# Nanobody substitutions against a DUF1436 family protein

The target is a DUF1436 family protein from unclassified Cyanobacteriota.

Target sequence: MSMVRVYLYGVDRKVLIPKMAQTEDGMLVETAPVEMFDVTDVDTWKAHVYKQLVEGLKYIKGKDQTTNPGSAILEKLNLSKWSDFERFSVMYIIHRGPKFISVYSTGRADDGMWTQGKSHRTFHPRAPLDIVVTEMVMDLLKEPEAIKKEPRLLLG

Starting nanobody: QVQLQESGGGLVQAGGSLRLSCAASGTTFSIYSMGWYRQAPGKEREFVATIVEDGSTNYADSVKGRFTISRDNAKNTVYLQMNSLKPEDTAVYYCAVYSIWIPAGRGNGGYWGQGTQVTVSS

Structure prediction before any mutation:
Amino acid sequence: MSMVRVYLYGVDRKVLIPKMAQTEDGMLVETAPVEMFDVTDVDTWKAHVYKQLVEGLKYIKGKDQTTNPGSAILEKLNLSKWSDFERFSVMYIIHRGPKFISVYSTGRADDGMWTQGKSHRTFHPRAPLDIVVTEMVMDLLKEPEAIKKEPRLLLG
Amino acid sequence: QVQLQESGGGLVQAGGSLRLSCAASGTTFSIYSMGWYRQAPGKEREFVATIVEDGSTNYADSVKGRFTISRDNAKNTVYLQMNSLKPEDTAVYYCAVYSIWIPAGRGNGGYWGQGTQVTVSS
Repeated sequence: MSMVRVYLYGVDRKVLIPKMAQTEDGMLVETAPVEMFDVTDVDTWKAHVYKQLVEGLKYIKGKDQTTNPGSAILEKLNLSKWSDFERFSVMYIIHRGPKFISVYSTGRADDGMWTQGKSHRTFHPRAPLDIVVTEMVMDLLKEPEAIKKEPRLLLG
Repeated sequence: QVQLQESGGGLVQAGGSLRLSCAASGTTFSIYSMGWYRQAPGKEREFVATIVEDGSTNYADSVKGRFTISRDNAKNTVYLQMNSLKPEDTAVYYCAVYSIWIPAGRGNGGYWGQGTQVTVSS
């Protein structure tokens, strides 16, 4: 089992990919480090997504849960508030389960909570991972508008 | 607003059984994982059992073979059947749910109930 989360952030379209971990209670959580790429550097961050899917999840024992993993993203972007990141980002998820590999986009509910977005693709669990990653990359590259609500915040 | 309502706690003799329930409401998202955690007086909260949407389960070693977790996805409800209860199982039991759509900055998608007391007398 593995998971990758890929954020697309800001007017400059930065790609952020946190390390993922599985806790002993089976939860899938983000951890440091967070890798950052320009979206145009497609071959580089695509290769990183593939590598993370192949490597799988690191295991975190007991109460040694990650420190606030959102702080790793904020530190990488030199931001002080999660809302400053969240308002200008979208997230894609690849989840390798025992029965399916799933690619999700994400969206916002009316209350501002993250939810499943419009795009959901499923693949056979033995599907070639390069095909799965390519489909997610092509979907992500079509995201021109994740970032338009308050342009001045994106220039800081 | 996600609301979690635990029920089924109480006082029971050692060797007895209890069944805990927790219903989740007010979600605008699919719940990936539901589970139970417990905290005894003076101790840190510990993992007990979780169940994910595909039916896969995880148990703490201290409860394996005695406790069984299950979920009803149509009702967004998780159950914990606790058999062969021991005095060391005495704790407040908390329901928790997790969503894979909630990013890390919002606590990695974790939501918690108020807890229900389980007391096992010898």

Every structure and every effect on binding here is a computational prediction, not a measurement.

## Ile100 to Ser

The binder's Ile100, in CDR3, lies against target Met3, Ile93 and Tyr104, and its backbone hydrogen-bonds to Arg5. The predicted verdict on the serine candidate is an impaired binder, so the starting sequence remains the working design. No reliable pose emerges. Serine is probably too small and polar for this hydrophobic patch.

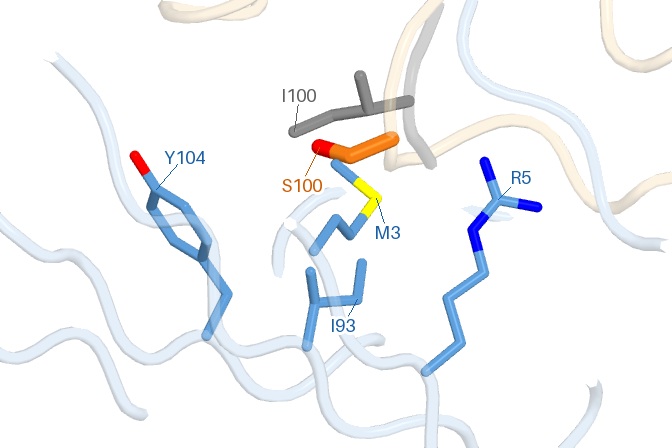
Ile100 to Ser, with the old side chain gray, the new one orange, and target Met3, Arg5, Ile93 and Tyr104 blue. Only one of the repeated predictions is pictured each time, with dashes for its possible hydrogen bonds; the text goes by what most predictions agree on, which may be fewer bonds.

## Val52 to Ile and Tyr98 to Phe

Val52 in CDR2 has no consistent target contact, while Tyr98 in CDR3 rests on target Met27 and hydrogen-bonds to Arg5 and the Leu28 backbone. Once both substitutions are in, predicted affinity is far higher, and this becomes the working design.

Ile52 reaches target Gly26, and Phe98 keeps Met27 without the hydrogen bonds. Binder Tyr32 gains a bond to the target's Gly26 backbone and Glu53 to its His95, while binder Thr28 loses its bond to Thr115. The loops may seat better, though neither substitution can take the credit alone.

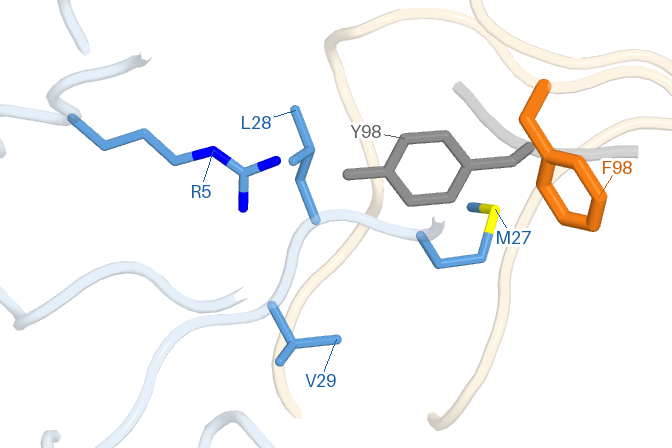
Tyr98 to Phe beside target Arg5, Met27, Leu28 and Val29.

## Tyr32 to Met and Phe98 to Tyr

Tyr32 in CDR1 contacts target Met1 and Leu28 and hydrogen-bonds to Gln22 and the Gly26 backbone. Binder Phe98 sits on target Met27. With both changed, the binder is expected to grip far more loosely than the working design, and the pair is dropped. The candidate cannot be placed with confidence. Methionine lacks tyrosine's ring and hydroxyl, a plausible cost, but the reversion at 98 may contribute.

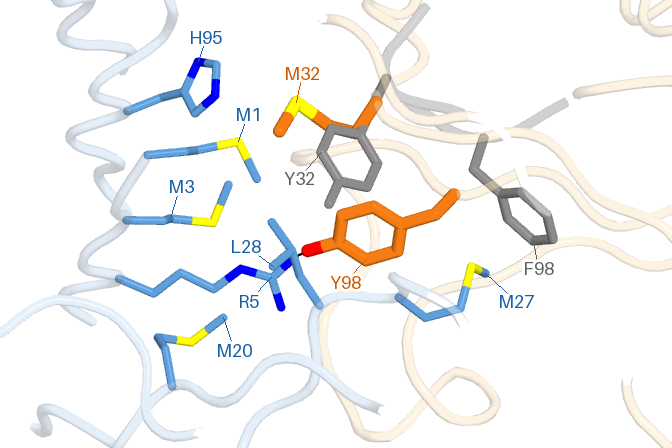
Tyr32 to Met and Phe98 to Tyr near target Met1, Arg5, Met27 and Leu28.

## Ser99 to Asn

Ser99 in CDR3 makes no lasting contact with the target. The computed verdict is an equivalent binder, and serine stays. Asparagine finds no partner either, which probably explains the indifference.

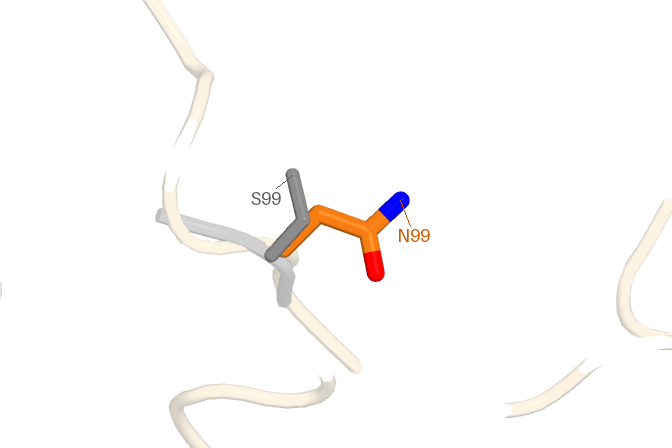
Ser99 to Asn, with no target residue near enough to draw.

## Glu53 to Asp

Glu53 in CDR2 hydrogen-bonds to target His95 and leans on Pro98. With aspartate in the sequence, predicted affinity is lower, so glutamate is kept. Asp53 holds neither contact, and binder Ile102 loses its backbone bond to target Arg5. The charge is unchanged, so the likely problem is reach: aspartate is one methylene shorter.

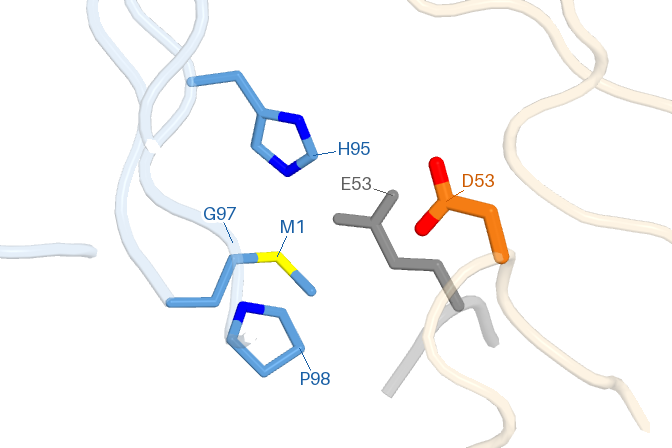
Glu53 to Asp with target Met1, His95, Gly97 and Pro98.

## Tyr32 to Leu and Gly105 to Thr

Binder Tyr32 bonds to target Gln22 and Gly26 and packs against Met1 and Leu28. Gly105 in CDR3 only grazes target Asn68, Pro69, Gly70 and Trp82. Once both are replaced, the modelled grip is looser, and neither is kept.

Leu32 trades the tyrosine's contacts for packing on target His95, while Thr105 settles against Gly70 and Trp82. The new packing may not repay the lost hydrogen bonds, though threonine could also strain a loop that had glycine's freedom.

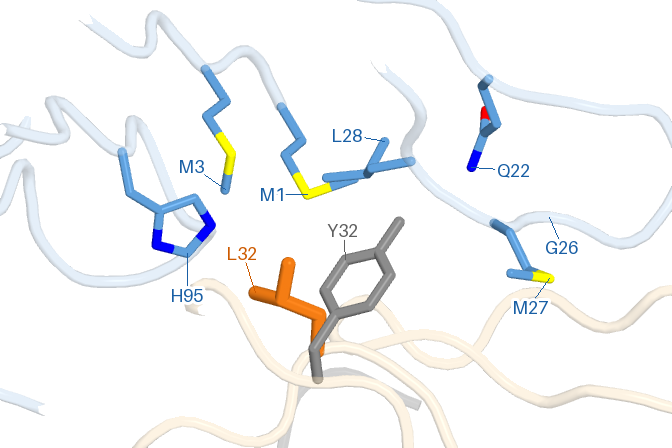
Tyr32 to Leu among target Met1, Gln22, Gly26, Leu28 and His95.

## Thr50 to Met

Thr50 in CDR2 hydrogen-bonds to the backbone of target Asp25. The predicted verdict on methionine is a severely impaired binder, so threonine stays. There is no dependable pose to inspect, but methionine removes the hydroxyl and probably crowds the target loop around Asp25.

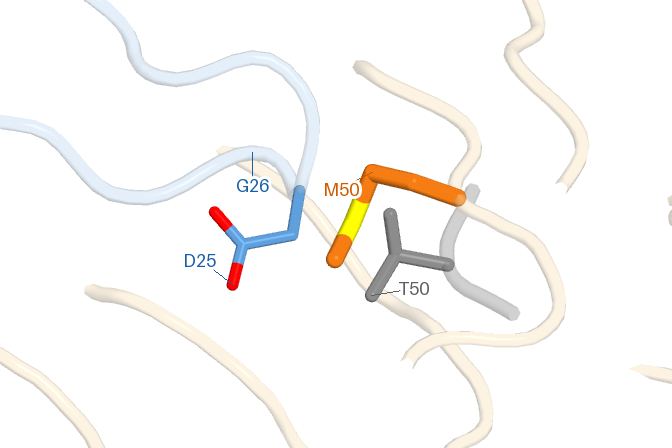
Thr50 to Met next to target Asp25 and Gly26.

## Ile52 to Arg and Arg106 to Asn

Binder Ile52 rests on target Gly26, and Arg106 in CDR3 only brushes target Trp82 and Glu86. With both substitutions, computed affinity is far lower, and the working design stands. No convincing pose is found. A long, charged arginine may fit poorly where isoleucine packed, but its effect cannot be separated from that of Asn106.

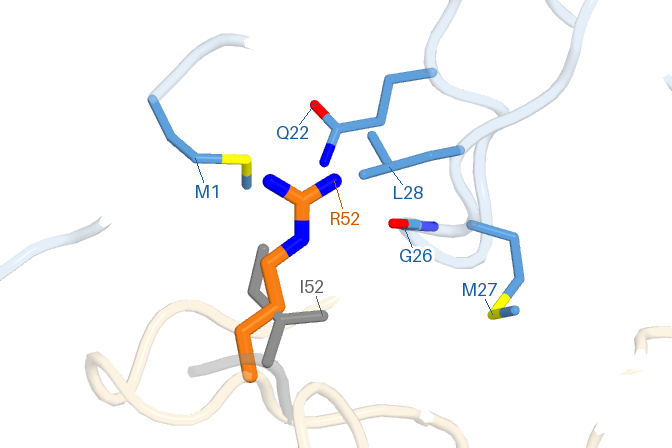
Ile52 to Arg, superposed on the earlier design's pose, with target Gln22, Gly26 and Met27.

## Phe29 to Asp

Phe29 in CDR1 has no stable target partner. Once it becomes aspartate, the binder is predicted to grip more tightly, and this candidate becomes the working design.

Asp29 merely skims target Tyr104, so its own contacts do not explain the gain. Binder Ser33 takes over from Tyr32 in bonding to the target's Gly26 backbone, and Tyr32 now packs against target Gln22. The benefit may be indirect, through a reseating of CDR1.

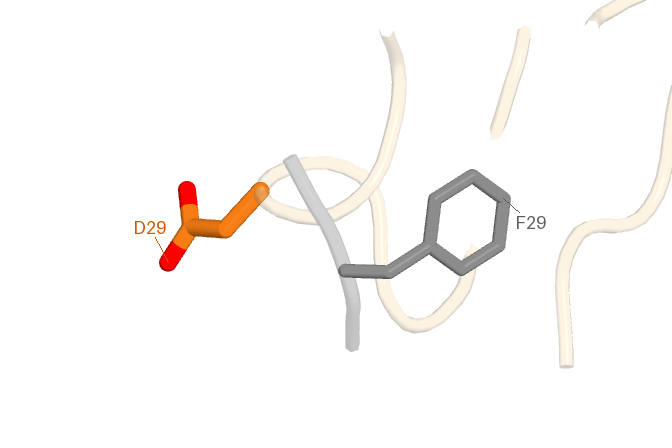
Phe29 to Asp, with the earlier binder superposed on the candidate's pose and no target residue near enough to draw.

## Ser33 to Asn

Ser33 in CDR1 lies against target Gly26 and bonds to its backbone. The computed verdict on asparagine is an impaired binder, and serine is retained. Asn33 bonds to the backbones of target Asp25 and Gly26, but binder Tyr32 loses its hold on target Gln22. The larger side chain seems to gain bonding at its neighbor's expense.

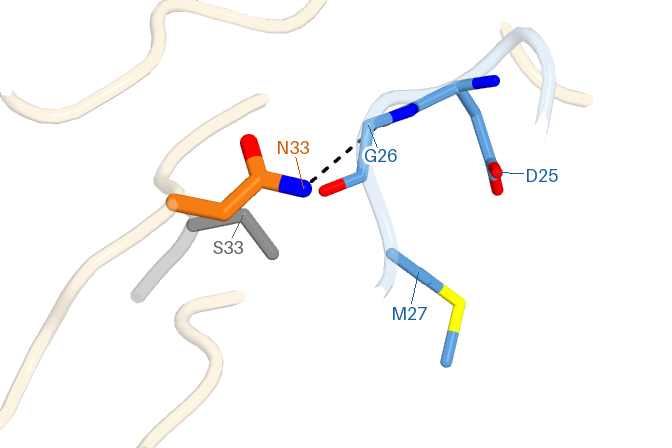
Ser33 to Asn beside target Asp25, Gly26 and Met27.

## Glu53 to Asp, with Asp29 present

Binder Glu53 now packs against target Met1, His95 and Pro98 and still bonds to His95. Once it is shortened to aspartate, predicted affinity is lower, and glutamate stays. Asp53 keeps the hydrogen bond this time but loses the packing, which suggests that glutamate's length matters beyond that bond.

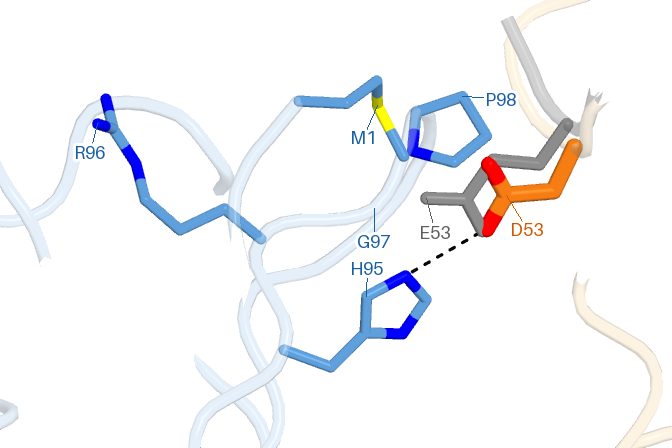
Glu53 to Asp near target Met1, His95, Arg96 and Pro98.

## Ser33 to His and Glu53 to Ser

Binder Ser33 holds target Gly26, while Glu53 spans target Met1, His95 and Pro98. With both replaced, the expected grip is far looser, and the pair is discarded.

His33 bonds to the target's Asp25 backbone and contacts Gly26 and Met27, but Ser53 hardly reaches the glutamate's partners, and binder Tyr32 again loses target Gln22. Extra bulk at 33 and lost reach at 53 probably both contribute.

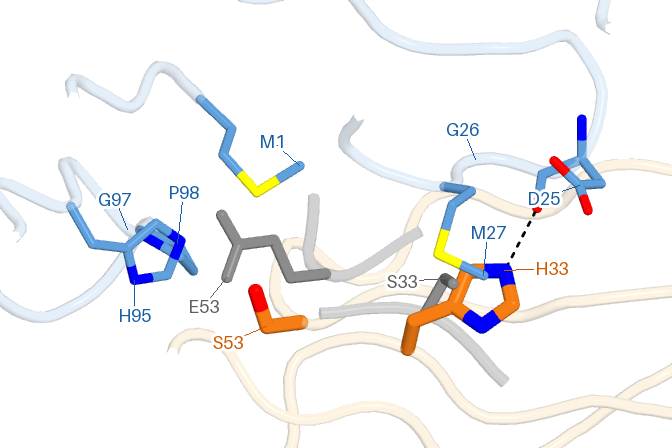
Ser33 to His and Glu53 to Ser with target Asp25, Gly26, His95 and Pro98.

## Pro103 to Phe and Arg106 to Asp

Pro103 in CDR3 nestles among target Trp82, Met91 and Trp114. Binder Arg106 now forms a salt bridge with target Glu86, contacts Met113 and bonds to the Gly112 backbone. The predicted verdict is an equivalent binder, and the working design is unchanged.

The pose shifts, leaving Phe103 with only glancing contacts and Asp106 with no steady ones. Binder Trp101 picks up target Met91 and Ile93, and Ile102 meets target Pro69, which may offset the losses.

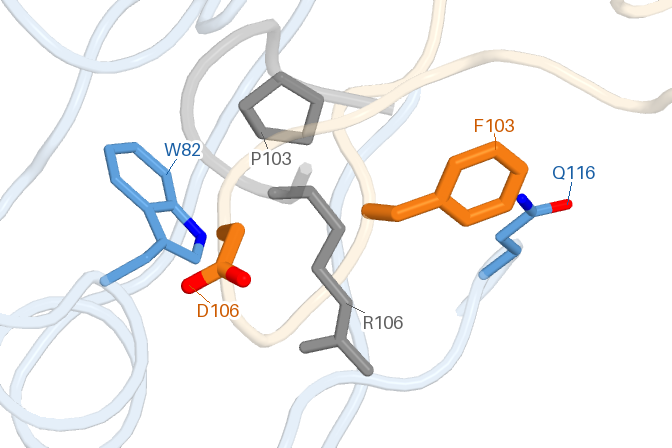
Pro103 to Phe and Arg106 to Asp, with the earlier binder superposed on the candidate's pose, near target Trp82 and Gln116.

## Phe98 to Arg

Binder Phe98 lies against target Gly26 and Met27. Once arginine is in the sequence, predicted affinity is higher, and the substitution joins the working design. Arg98 keeps the Met27 contact and adds a salt bridge to target Asp25. Its aliphatic stem probably stands in for the ring while its charged tip pairs with the carboxylate.

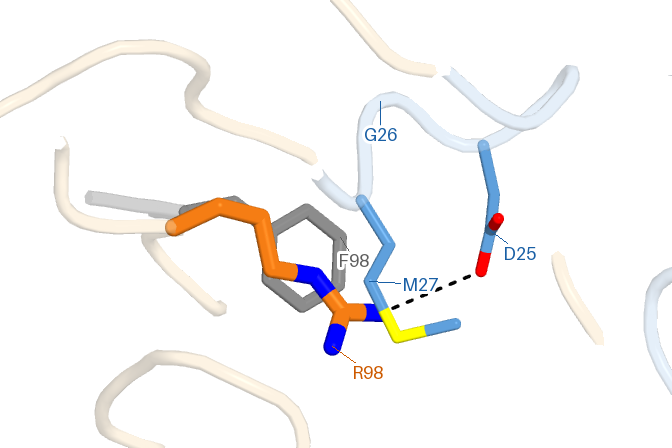
Phe98 to Arg beside target Asp25, Gly26 and Met27.

## Glu53 to Ile and Ala104 to Pro

Binder Glu53 bonds to target His95 and also contacts Met1 and Pro98. Ala104 in CDR3 touches target Val29, and its backbone bonds to Glu30. With both substitutions made, the modelled grip is far looser, and neither is carried forward.

Ile53 keeps target Met1 and Pro98 but loses His95. Pro104 contacts target Glu30, Pro69, Gly70 and Trp82, with its backbone now bonded to Trp82, while binder Ser99 loses a backbone bond to target Arg5. Both the missing His95 bond and a displaced CDR3 could be responsible.

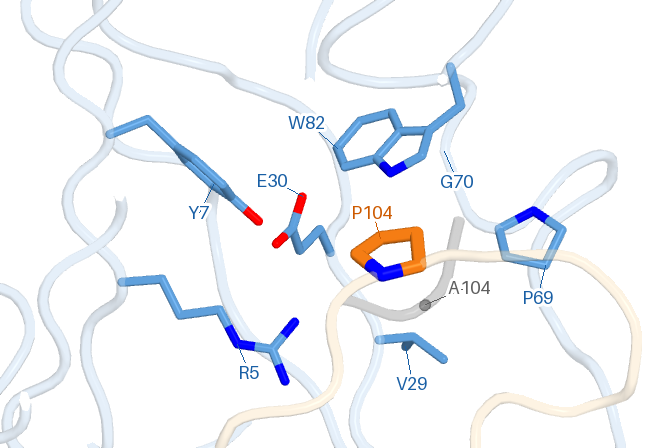
Ala104 to Pro among target Val29, Glu30, Pro69, Gly70 and Trp82.

## Ala104 to His

Here binder Ala104, which contacts target Val29 and Glu30, changes alone. The computed verdict is an impaired binder, so alanine stays. His104 bonds to target Glu30 and Trp82 and packs against Pro69 and Gly70. However, binder Ser99 and Ile102 lose their backbone bonds to target Arg5, and Ile100 leaves target Ile93. Accommodating the ring seems to pull the rest of CDR3 out of position.

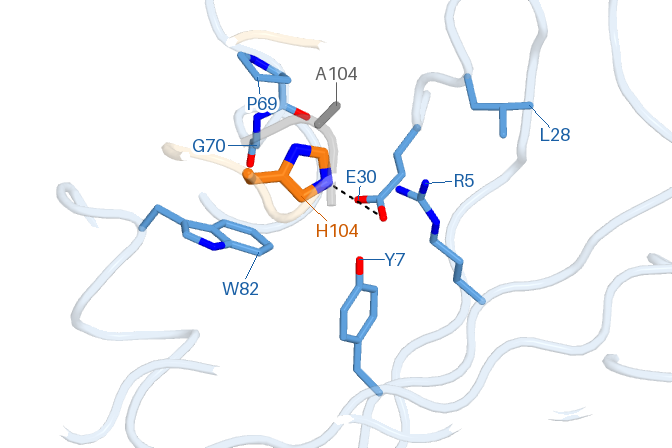
Ala104 to His with target Arg5, Glu30, Pro69 and Trp82.

## Thr50 to His and Pro103 to Tyr

Binder Thr50 touches target Asp25 and bonds to its backbone, while Pro103 sits among target Tyr7, Trp82, Met91 and Trp114. Once both are replaced, predicted affinity is far lower, and the working design stands.

His50 bonds to the target's Glu24 backbone instead, Tyr103 retains only Met91 and Trp114, and binder Arg98 loses its salt bridge. Crowding at 50 would agree with the methionine result, though the tyrosine may share the blame.

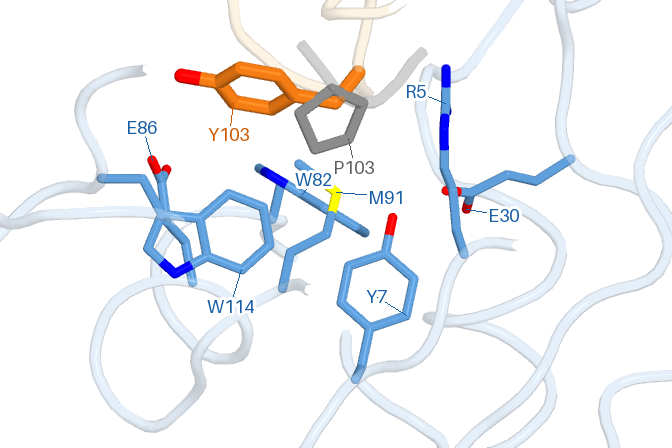
Pro103 to Tyr among target Tyr7, Trp82, Met91 and Trp114.

## Phe29 to Asp, Val52 to Ile and Tyr98 to Arg together

The best design overall carries these three substitutions, with position 98 passing through phenylalanine. It is predicted to bind far better than the start, and its interface is modelled with confidence.

Final nanobody: QVQLQESGGGLVQAGGSLRLSCAASGTTDSIYSMGWYRQAPGKEREFVATIIEDGSTNYADSVKGRFTISRDNAKNTVYLQMNSLKPEDTAVYYCAVRSIWIPAGRGNGGYWGQGTQVTVSS

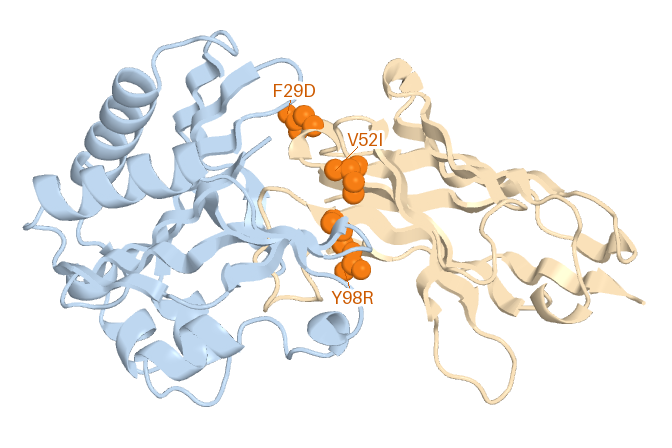
The final complex, with the target pale blue, the binder pale orange and side chains that differ from the start as orange spheres.

## What this target wants from a binder

The predictions favor a close, polar fit around the target's Asp25 and Gly26. That means small hydroxyl side chains at binder positions 33 and 50, and an arginine at 98 that joins framework Tyr37 on target Asp25. Nearby, they favor tyrosine at 32, bonded to target Gln22, and isoleucine at 52, although both positions change only in pairs. Position 53 does best with glutamate, long enough to pack and bond at target His95. Aspartate at 29 helps, apparently indirectly.

In CDR3, they favor a hydrophobic Ile100 against target Met3, Ile93 and Tyr104, and a small Ala104 that appears to preserve the loop's backbone bonds to target Arg5. Binder Trp101, Pro103 and Arg106 extend the interface, though the last two can be replaced together in one shifted pose without predicted cost.

The predictions argue against extra bulk at 33, 50 or 104, a shorter side chain at 53, and a small polar residue at 100. They also counsel against judging a substitution by its own new contacts, since these often come with losses among its neighbors.